# Reviewing a minibinder against general stress protein 14

This site on bacterial general stress protein 14 poses a problem of mixed chemistry. Its loops and short helices place aromatic rings beside charged side chains and exposed backbone, so a binder must cover greasy surface without leaving polar groups unpaired.

Target sequence: MNRILILFTHPRFEKSRVNRALLKDIGQHPAVTLHDLYERYPDFNINVEREKELLLEHQVIVWQHPIYMYSAPAMLKQWIDLVLEHGWAHGEGGDALKGKWIFNAVSSGGARSEYAANGFNRFSMGEILIPFQQTATLCRMIYLPPFAVQGTYRLTDADLEHYAARYLDLLNRLSQSDPDIEFIRTFPFLNDWLLFEAGETHHDQHPSP

Starting binder, 66 residues: GRREEDYYLSEEEVEAFLLYVLEQRAKASGGKDKATKVEDFDDDNEPPDLDHELVAEFHEEMARRR

Modelled complex:
Amino acid sequence: MNRILILFTHPRFEKSRVNRALLKDIGQHPAVTLHDLYERYPDFNINVEREKELLLEHQVIVWQHPIYMYSAPAMLKQWIDLVLEHGWAHGEGGDALKGKWIFNAVSSGGARSEYAANGFNRFSMGEILIPFQQTATLCRMIYLPPFAVQGTYRLTDADLEHYAARYLDLLNRLSQSDPDIEFIRTFPFLNDWLLFEAGETHHDQHPSP
Amino acid sequence: GRREEDYYLSEEEVEAFLLYVLEQRAKASGGKDKATKVEDFDDDNEPPDLDHELVAEFHEEMARRR
């Protein structure tokens, strides 16, 4: 069973309708360590050695956060800058994270269609997340496509329950020892891979043409 | 078509827009979504990550209500 570390960043979790839904039953999952960085480090004084220990104990790493200013909340950047040290995570001799799987689990107010060439934001969510992808690559990790909950202004509570069920299904599948990672990486979103596995149809609340 | 300014909210429009969003969720859920007050609105998507098409729809609806 692959252990999964969720590095969660949201400055006010109790006000996050989406992340409360996604994380509702996750603390009960036997493979998952939920690590709320804002709760642990309200003063931004990150314990780098403890974070390194946590990373070493897990095969799958999740950067879970809302999209803030086309990126992540400030705490995630602080964590990245301090924890992913040269000579440990990357650079000469920096093999500590080599071969681990990593992805972003994100939410956005804008729908998937807003994050497209003809949409308001011009670039896909995958393109927005390139700095995280390149950071993971620098650390010799295997970057998976994002899991995304988009268009959240329009989502009902029932829609969020469906997303939460997909997120739990994703974590269950990644905790198995033999997922086909190279096949998974051919999809633009982990959401799309989950739909393919469920029956070769693409079911999300914002179907693409 | 729509103009660039149709996709932006002024500060004075924010409360009305959030009420519009809650109204649309209630309609889409057949009344099952119960939040009806601005203080019940979550802040997962702090500005500027708006649904810009929804902002434009809001402006069209406000124009119709006048």

All structures and binding changes here are computational predictions, not measurements. Each variant makes replacements in the baseline, the best binder so far.

## Tyrosine 8 to serine, arginine 25 to phenylalanine, glutamate 46 to methionine

In the binder's first helix, Arg25 hydrogen-bonds to the target's Thr152 and Tyr153 backbone. Loop residues Tyr8 and Glu46 meet the target's Phe120 and, faintly, Tyr68. With these replacements, the binder is expected to bind far less tightly. Ser8 loses contact and Met46 only grazes Tyr153. Phe25 rests against target residues 153 to 155 but cannot donate side-chain hydrogen bonds, a likely cost.

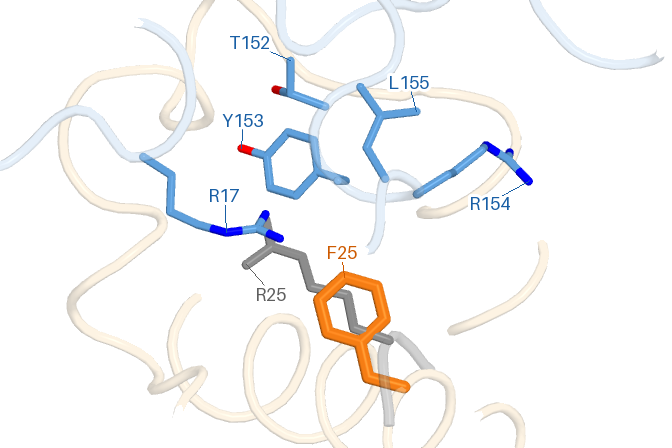
Arginine 25 to phenylalanine near the target's Thr152 and Tyr153, with the old side chain gray, the new orange and the target blue. Each close-up shows one of several predicted models, with close polar atoms joined by dashes; some don't hold up in repeat predictions, and the text doesn't count them.

## Tyrosine 7 to glycine, aspartate 49 to glutamate, glutamate 57 to arginine

Loop residue Tyr7 touches the target's Phe120, while loop residue Asp49 bonds to its Gly109, Gly110 and Tyr115. Second-helix Glu57 pairs with target Arg154. The variant leaves the predicted hold much looser. Gly7 loses contact, Glu49 keeps Tyr115 but misses both glycines, and Arg57 faces a like charge. Each could contribute.

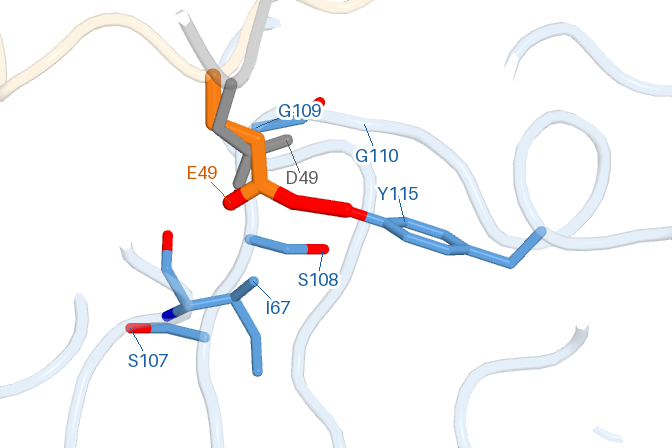
Aspartate 49 to glutamate near the target's Gly109, Gly110 and Tyr115.

## Valine 38 to proline, asparagine 45 to aspartate, glutamate 46 to tyrosine

Among these loop residues, Val38 makes no lasting contact, Asn45 bonds to the target's Gly109, Thr152 and Tyr153, and Glu46 brushes its Tyr68. The modeled replacements appear to leave binding about the same, and the baseline stays. Pro38 and Tyr46 find no stable partner. Asp45 loses Gly109 but keeps the other bonds, which may suffice.

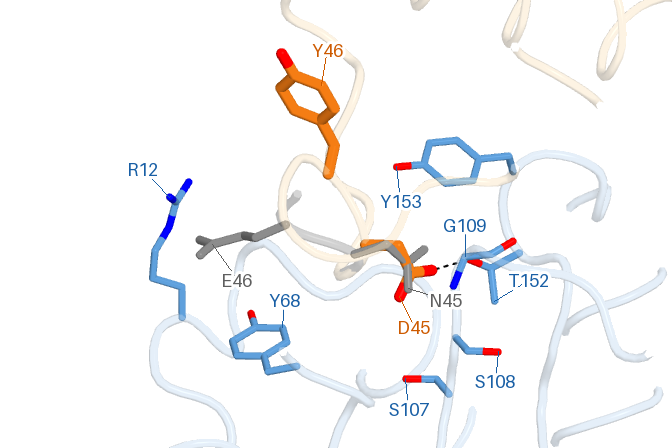
Asparagine 45 to aspartate and glutamate 46 to tyrosine near the target's Tyr68, Gly109 and Thr152.

## Glutamate 4 to proline, asparagine 45 to histidine, proline 48 to tyrosine

All three lie in loops: Glu4 is unengaged, Asn45 has the bonds just described, and Pro48 touches the target's Met69. The binder is now expected to bind more tightly, and this becomes the baseline. Pro4 stays unengaged. His45 bonds to target Ser107 and fits against Ser108, Gly109, Thr152 and Tyr153, while Tyr48 covers Tyr68 and Met69. Both rings plausibly fill space while remaining able to hydrogen-bond.

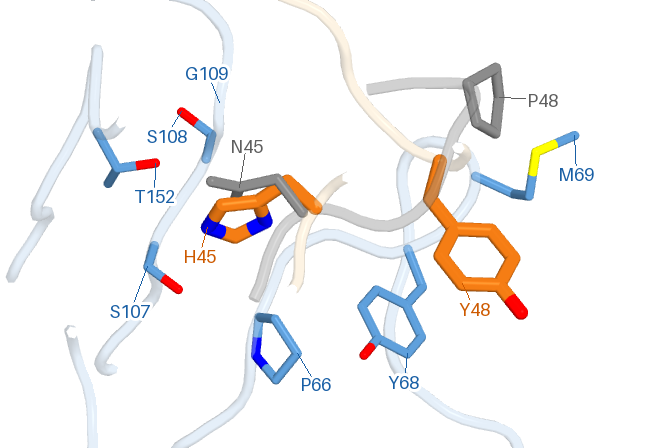
Asparagine 45 to histidine and proline 48 to tyrosine near the target's Tyr68, Met69 and Ser107.

## Leucine 19 to alanine, glutamate 46 to phenylalanine

First-helix Leu19 has no stable target partner, and Glu46 now bonds through its backbone to the target's Tyr153. This pair leaves the predicted hold tighter and is carried forward. Ala19 remains out of contact, while Phe46 keeps the bond and also lies against Tyr153. That packing may help, though tyrosine here made no lasting contact in the earlier loop.

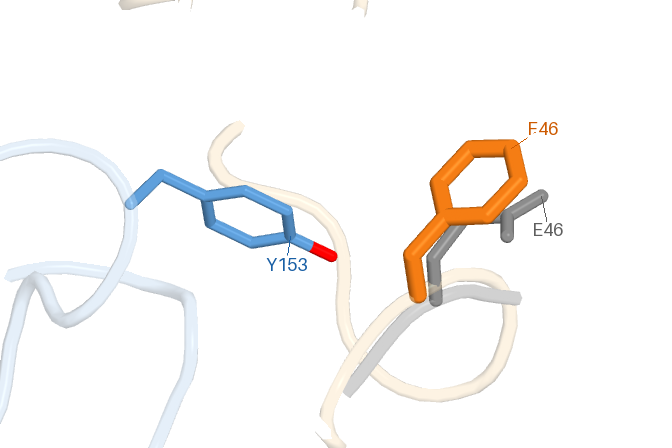
Glutamate 46 to phenylalanine beside the target's Tyr153.

## Aspartate 44 to alanine, histidine 45 to isoleucine, leucine 50 to aspartate

In the binding loop, Asp44 bonds to the target's His10, Ser16 and Tyr68, His45 bonds to partners including Ser107 and Thr152, and Leu50 skims Gly110. The modeled changes appear to impair binding. Ala44 disengages and Ile45 only touches Tyr153. Asp50 gains a backbone bond to Gly110, probably too little to offset the lost polar network.

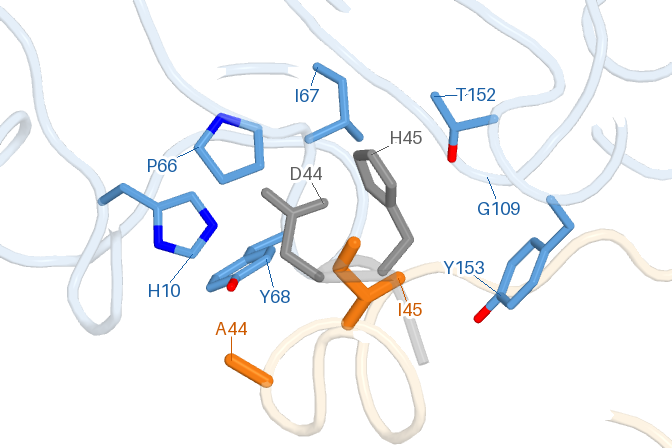
Histidine 45 to isoleucine and aspartate 44 to alanine near the target's His10, Thr152 and Tyr153.

## Arginine 25 to tyrosine, alanine 28 to serine, glutamate 53 to aspartate

Arg25 bonds to the target's backbone, nearby Ala28 grazes its Thr156, and second-helix Glu53 brushes its Glu114 and Arg154. With these replacements, much weaker binding is expected. Ser28 changes little, and Asp53 sits near the like-charged Glu114. Tyr25 bonds to target Arg17 instead of the backbone, and binder Asp33 loses its salt bridge to Arg17, both plausible penalties.

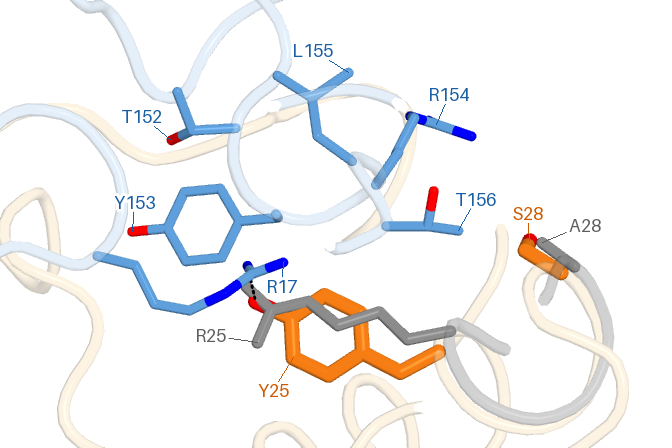
Arginine 25 to tyrosine and alanine 28 to serine near the target's Arg17, Tyr153 and Thr156.

## Lysine 34 to tyrosine, glutamate 53 to glycine, leucine 54 to glutamine

Loop residue Lys34 bonds through its backbone to the target's Asp157. In the second helix, Glu53 is peripheral and Leu54 rests against target Tyr153 and Arg154. The predicted hold becomes looser. Tyr34 disengages and Gln54 loses Tyr153, suggesting that nonpolar cover matters there. Gly53 gains a backbone bond to target Glu114 but may destabilize its helix.

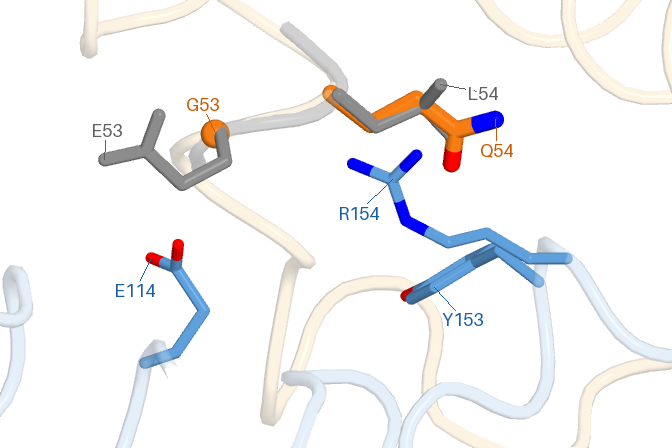
Leucine 54 to glutamine and glutamate 53 to glycine near the target's Glu114, Tyr153 and Arg154.

## Arginine 25 to tyrosine, aspartate 42 to leucine

Both touch the target's Arg17, with Arg25 also bonding to Thr152 and Tyr153, and loop residue Asp42 pairing backbone to backbone. In the model, this variant appears to impair binding severely. Leu42 loses contact. Tyr25 bonds to target Arg17 and Asp157, but the original backbone bonds and binder Asp33's salt bridge vanish again, suggesting that a ring fits poorly here.

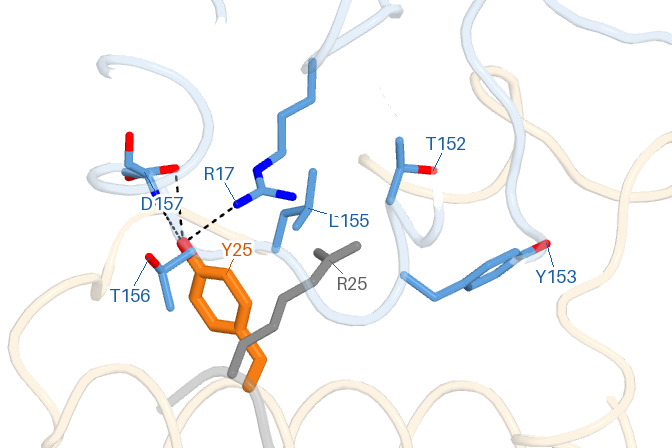
Arginine 25 to tyrosine near the target's Arg17, Thr152 and Asp157.

## Serine 29 to lysine, aspartate 33 to glutamate

First-helix Ser29 touches the target's Thr156. Loop residue Asp33 bridges to target Arg17, touches Thr156 and bonds to the Asp157 backbone. The binder is expected to bind less tightly. Lys29 only grazes Thr156 and Glu33 keeps every interaction, so the contacts explain little.

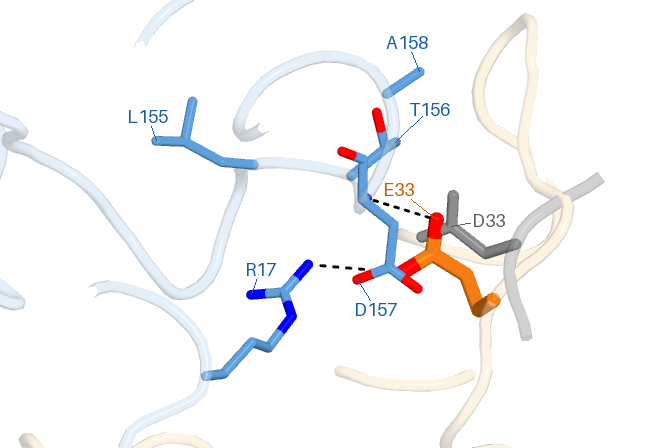
Aspartate 33 to glutamate near the target's Arg17, Thr156 and Asp157.

## Arginine 25 to glutamine, aspartate 42 to glutamate

Arg25 and Asp42 both lie against the target's Arg17, and Arg25 reaches its Thr152 and Tyr153 backbone. The replacements leave the predicted hold looser. Glu42 disengages, while Gln25 bonds to the target's Tyr153 and Leu155 backbone but misses Thr152. Keeping some backbone bonding may explain why the loss is smaller than in the aromatic variants.

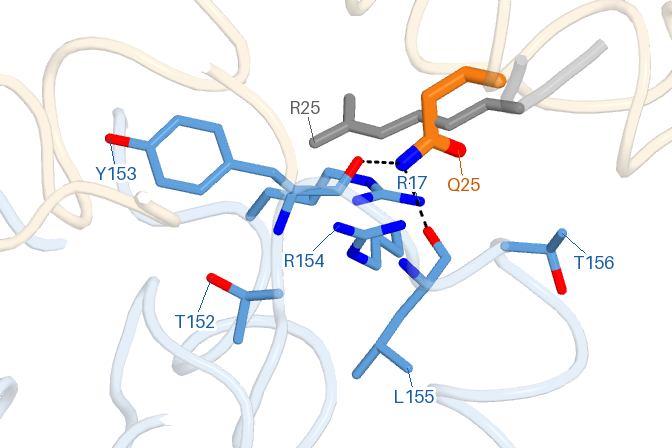
Arginine 25 to glutamine near the target's Thr152, Tyr153 and Leu155.

## Aspartate 49 to alanine, glutamate 57 to aspartate

Asp49's partners include the target's Gly109 and Tyr115, and Glu57 pairs with its Arg154. The modeled pair appears to impair binding. Asp57 preserves the salt bridge, whereas Ala49 keeps only a backbone bond to target Tyr153. The missing carboxylate is the likelier cause.

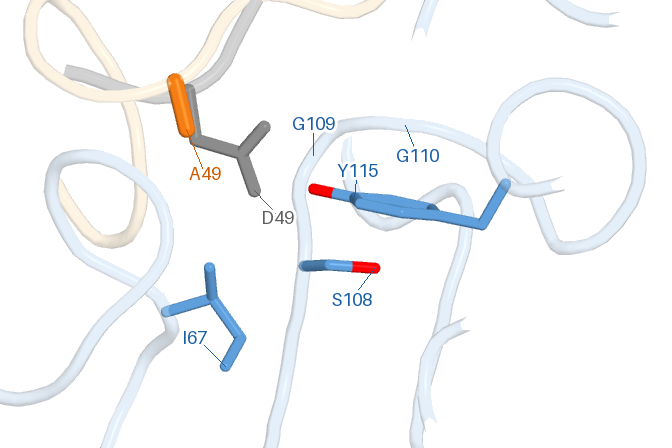
Aspartate 49 to alanine near the target's Gly109 and Tyr115.

## Aspartate 33 to glutamate, tyrosine 48 to aspartate, leucine 54 to tyrosine

Asp33 bridges to the target's Arg17, Tyr48 covers its Tyr68, and Leu54 meets its Tyr153 and Arg154. With these changes, weaker binding is expected. Tyr54 keeps both neighbors, but Glu33 loses the bridge and Asp48 merely brushes target Met69. Either loss could matter.

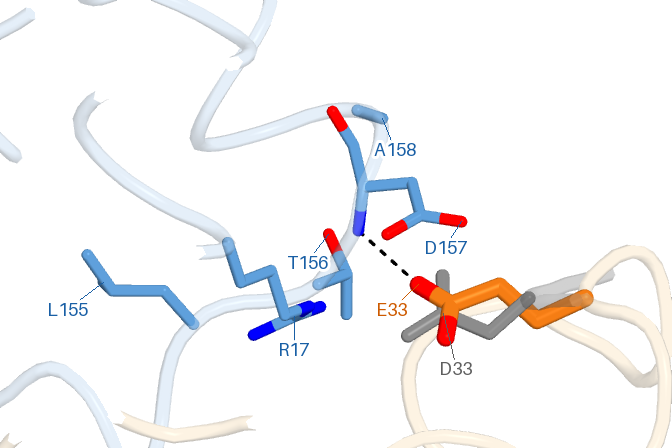
Aspartate 33 to glutamate near the target's Arg17 and Asp157.

## Tyrosine 8 to histidine, serine 29 to threonine

Tyr8 touches the target's Phe120, and Ser29 its Thr156. This variant leaves the predicted hold looser. His8 loses contact. Thr29 keeps Thr156, but binder Asp33 loses its links to target Arg17, Thr156 and Asp157, perhaps crowded by the added methyl group.

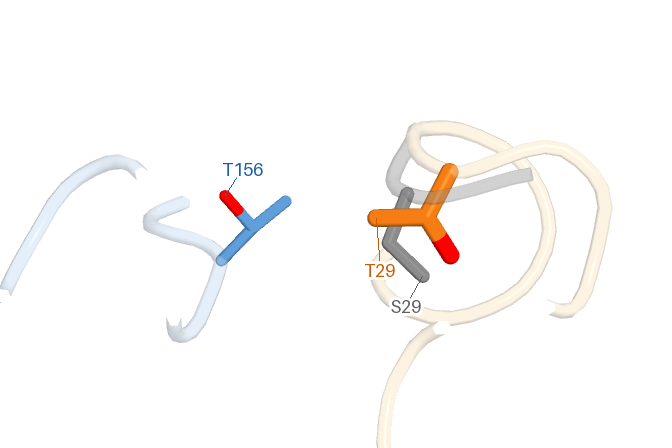
Serine 29 to threonine beside the target's Thr156.

## Glutamine 24 to glutamate, threonine 36 to serine

Neither first-helix Gln24 nor loop residue Thr36 has a lasting target contact. The modeled pair appears to enhance binding and becomes the baseline. Neither new residue engages the target, so any effect is presumably indirect. Binder Asp43 gains target His10 and Tyr68, and binder Phe17 regains Tyr153, while Tyr8 and His45 lose target Phe120 and Ser107, respectively.

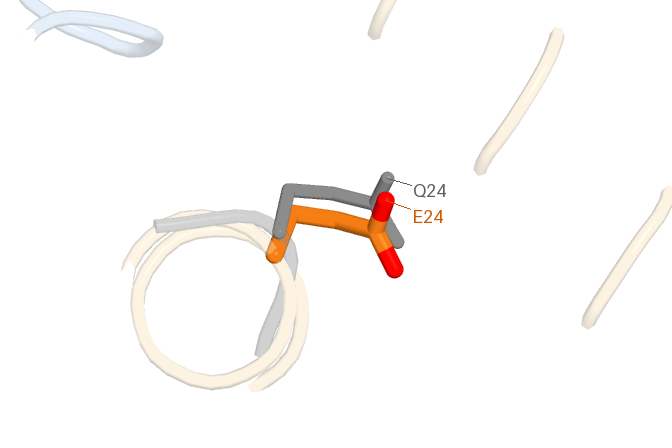
Glutamine 24 to glutamate, with no target residue close enough to draw.

## Aspartate 33 to glutamate, leucine 50 to phenylalanine

Asp33 engages the target's Arg17, Thr156 and Asp157, while Leu50 skims its Gly110, Glu114 and Tyr153. The binder is expected to bind less tightly. Both new residues keep those contacts, but binder Ser29 and Lys34 lose theirs. The longer glutamate may displace its neighbors.

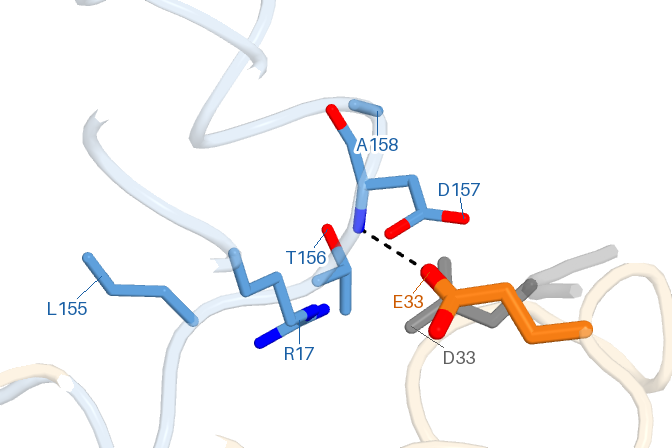
Aspartate 33 to glutamate near the target's Arg17, Thr156 and Asp157.

## Aspartate 33 to threonine, glutamate 53 to leucine, leucine 54 to phenylalanine

Asp33 bridges to the target's Arg17, Glu53 grazes its Glu114 and Arg154, and Leu54 meets its Tyr153 and Arg154. The predicted hold becomes far looser. Leu53 and Phe54 keep similar contacts, but Thr33 disengages, as do binder Ser29 and Lys34. Removing the charge likely releases this whole segment.

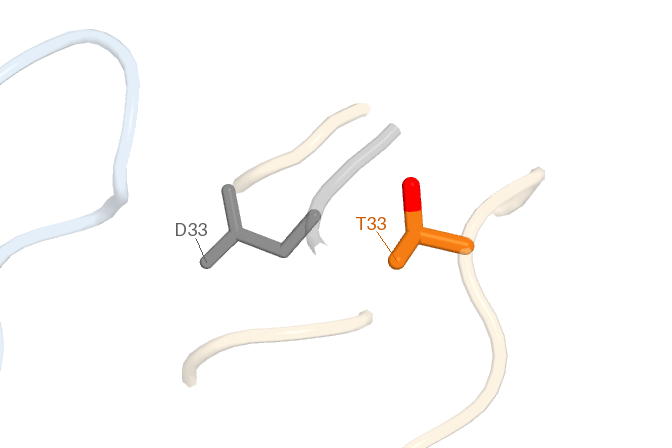
Aspartate 33 to threonine, with the old binder laid onto the new pose and no target residue close enough to draw.

## What the predictions favor

The best design carries Pro4, Ala19, Glu24, Ser36, His45, Phe46 and Tyr48. It is predicted to bind far more tightly than the start, with a confidently modeled interface.

Final sequence: GRRPEDYYLSEEEVEAFLAYVLEERAKASGGKDKASKVEDFDDDHFPYDLDHELVAEFHEEMARRR

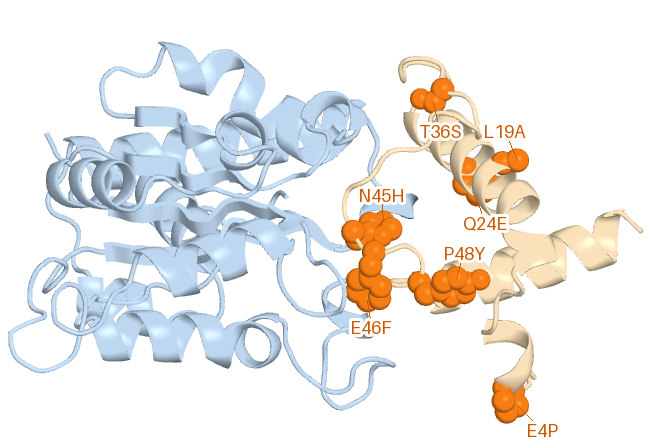
The final complex, with the target pale blue, the binder pale orange and the changed side chains as orange spheres.

The predictions favor nonpolar cover around the target's Tyr153, supplied by binder Phe17, Val21, Phe41 and Leu54. They also favor an aromatic at binder position 46, which in the final model lies against target Ile67, Tyr68, Met69 and Tyr70. Tyr48 arrives in an improved variant but has no lasting final contact.

Polar positions appear to need the right reach. The favored binder has Arg25 for the target's Thr152 and Tyr153 backbone, Asp33 for Arg17, Asp44 for Ser16 and the adjoining backbone, His45 for Thr152, and Asp49 for Gly109, Gly110 and Tyr115. An acid at binder position 57 suits target Arg154.

Because replacements come in groups, individual effects remain inferences. Still, the predictions argue against rings at binder position 25, longer or uncharged substitutes for the aspartates at 33, 42 and 49, nonpolar residues at 44 and 45, and a positive charge at 57.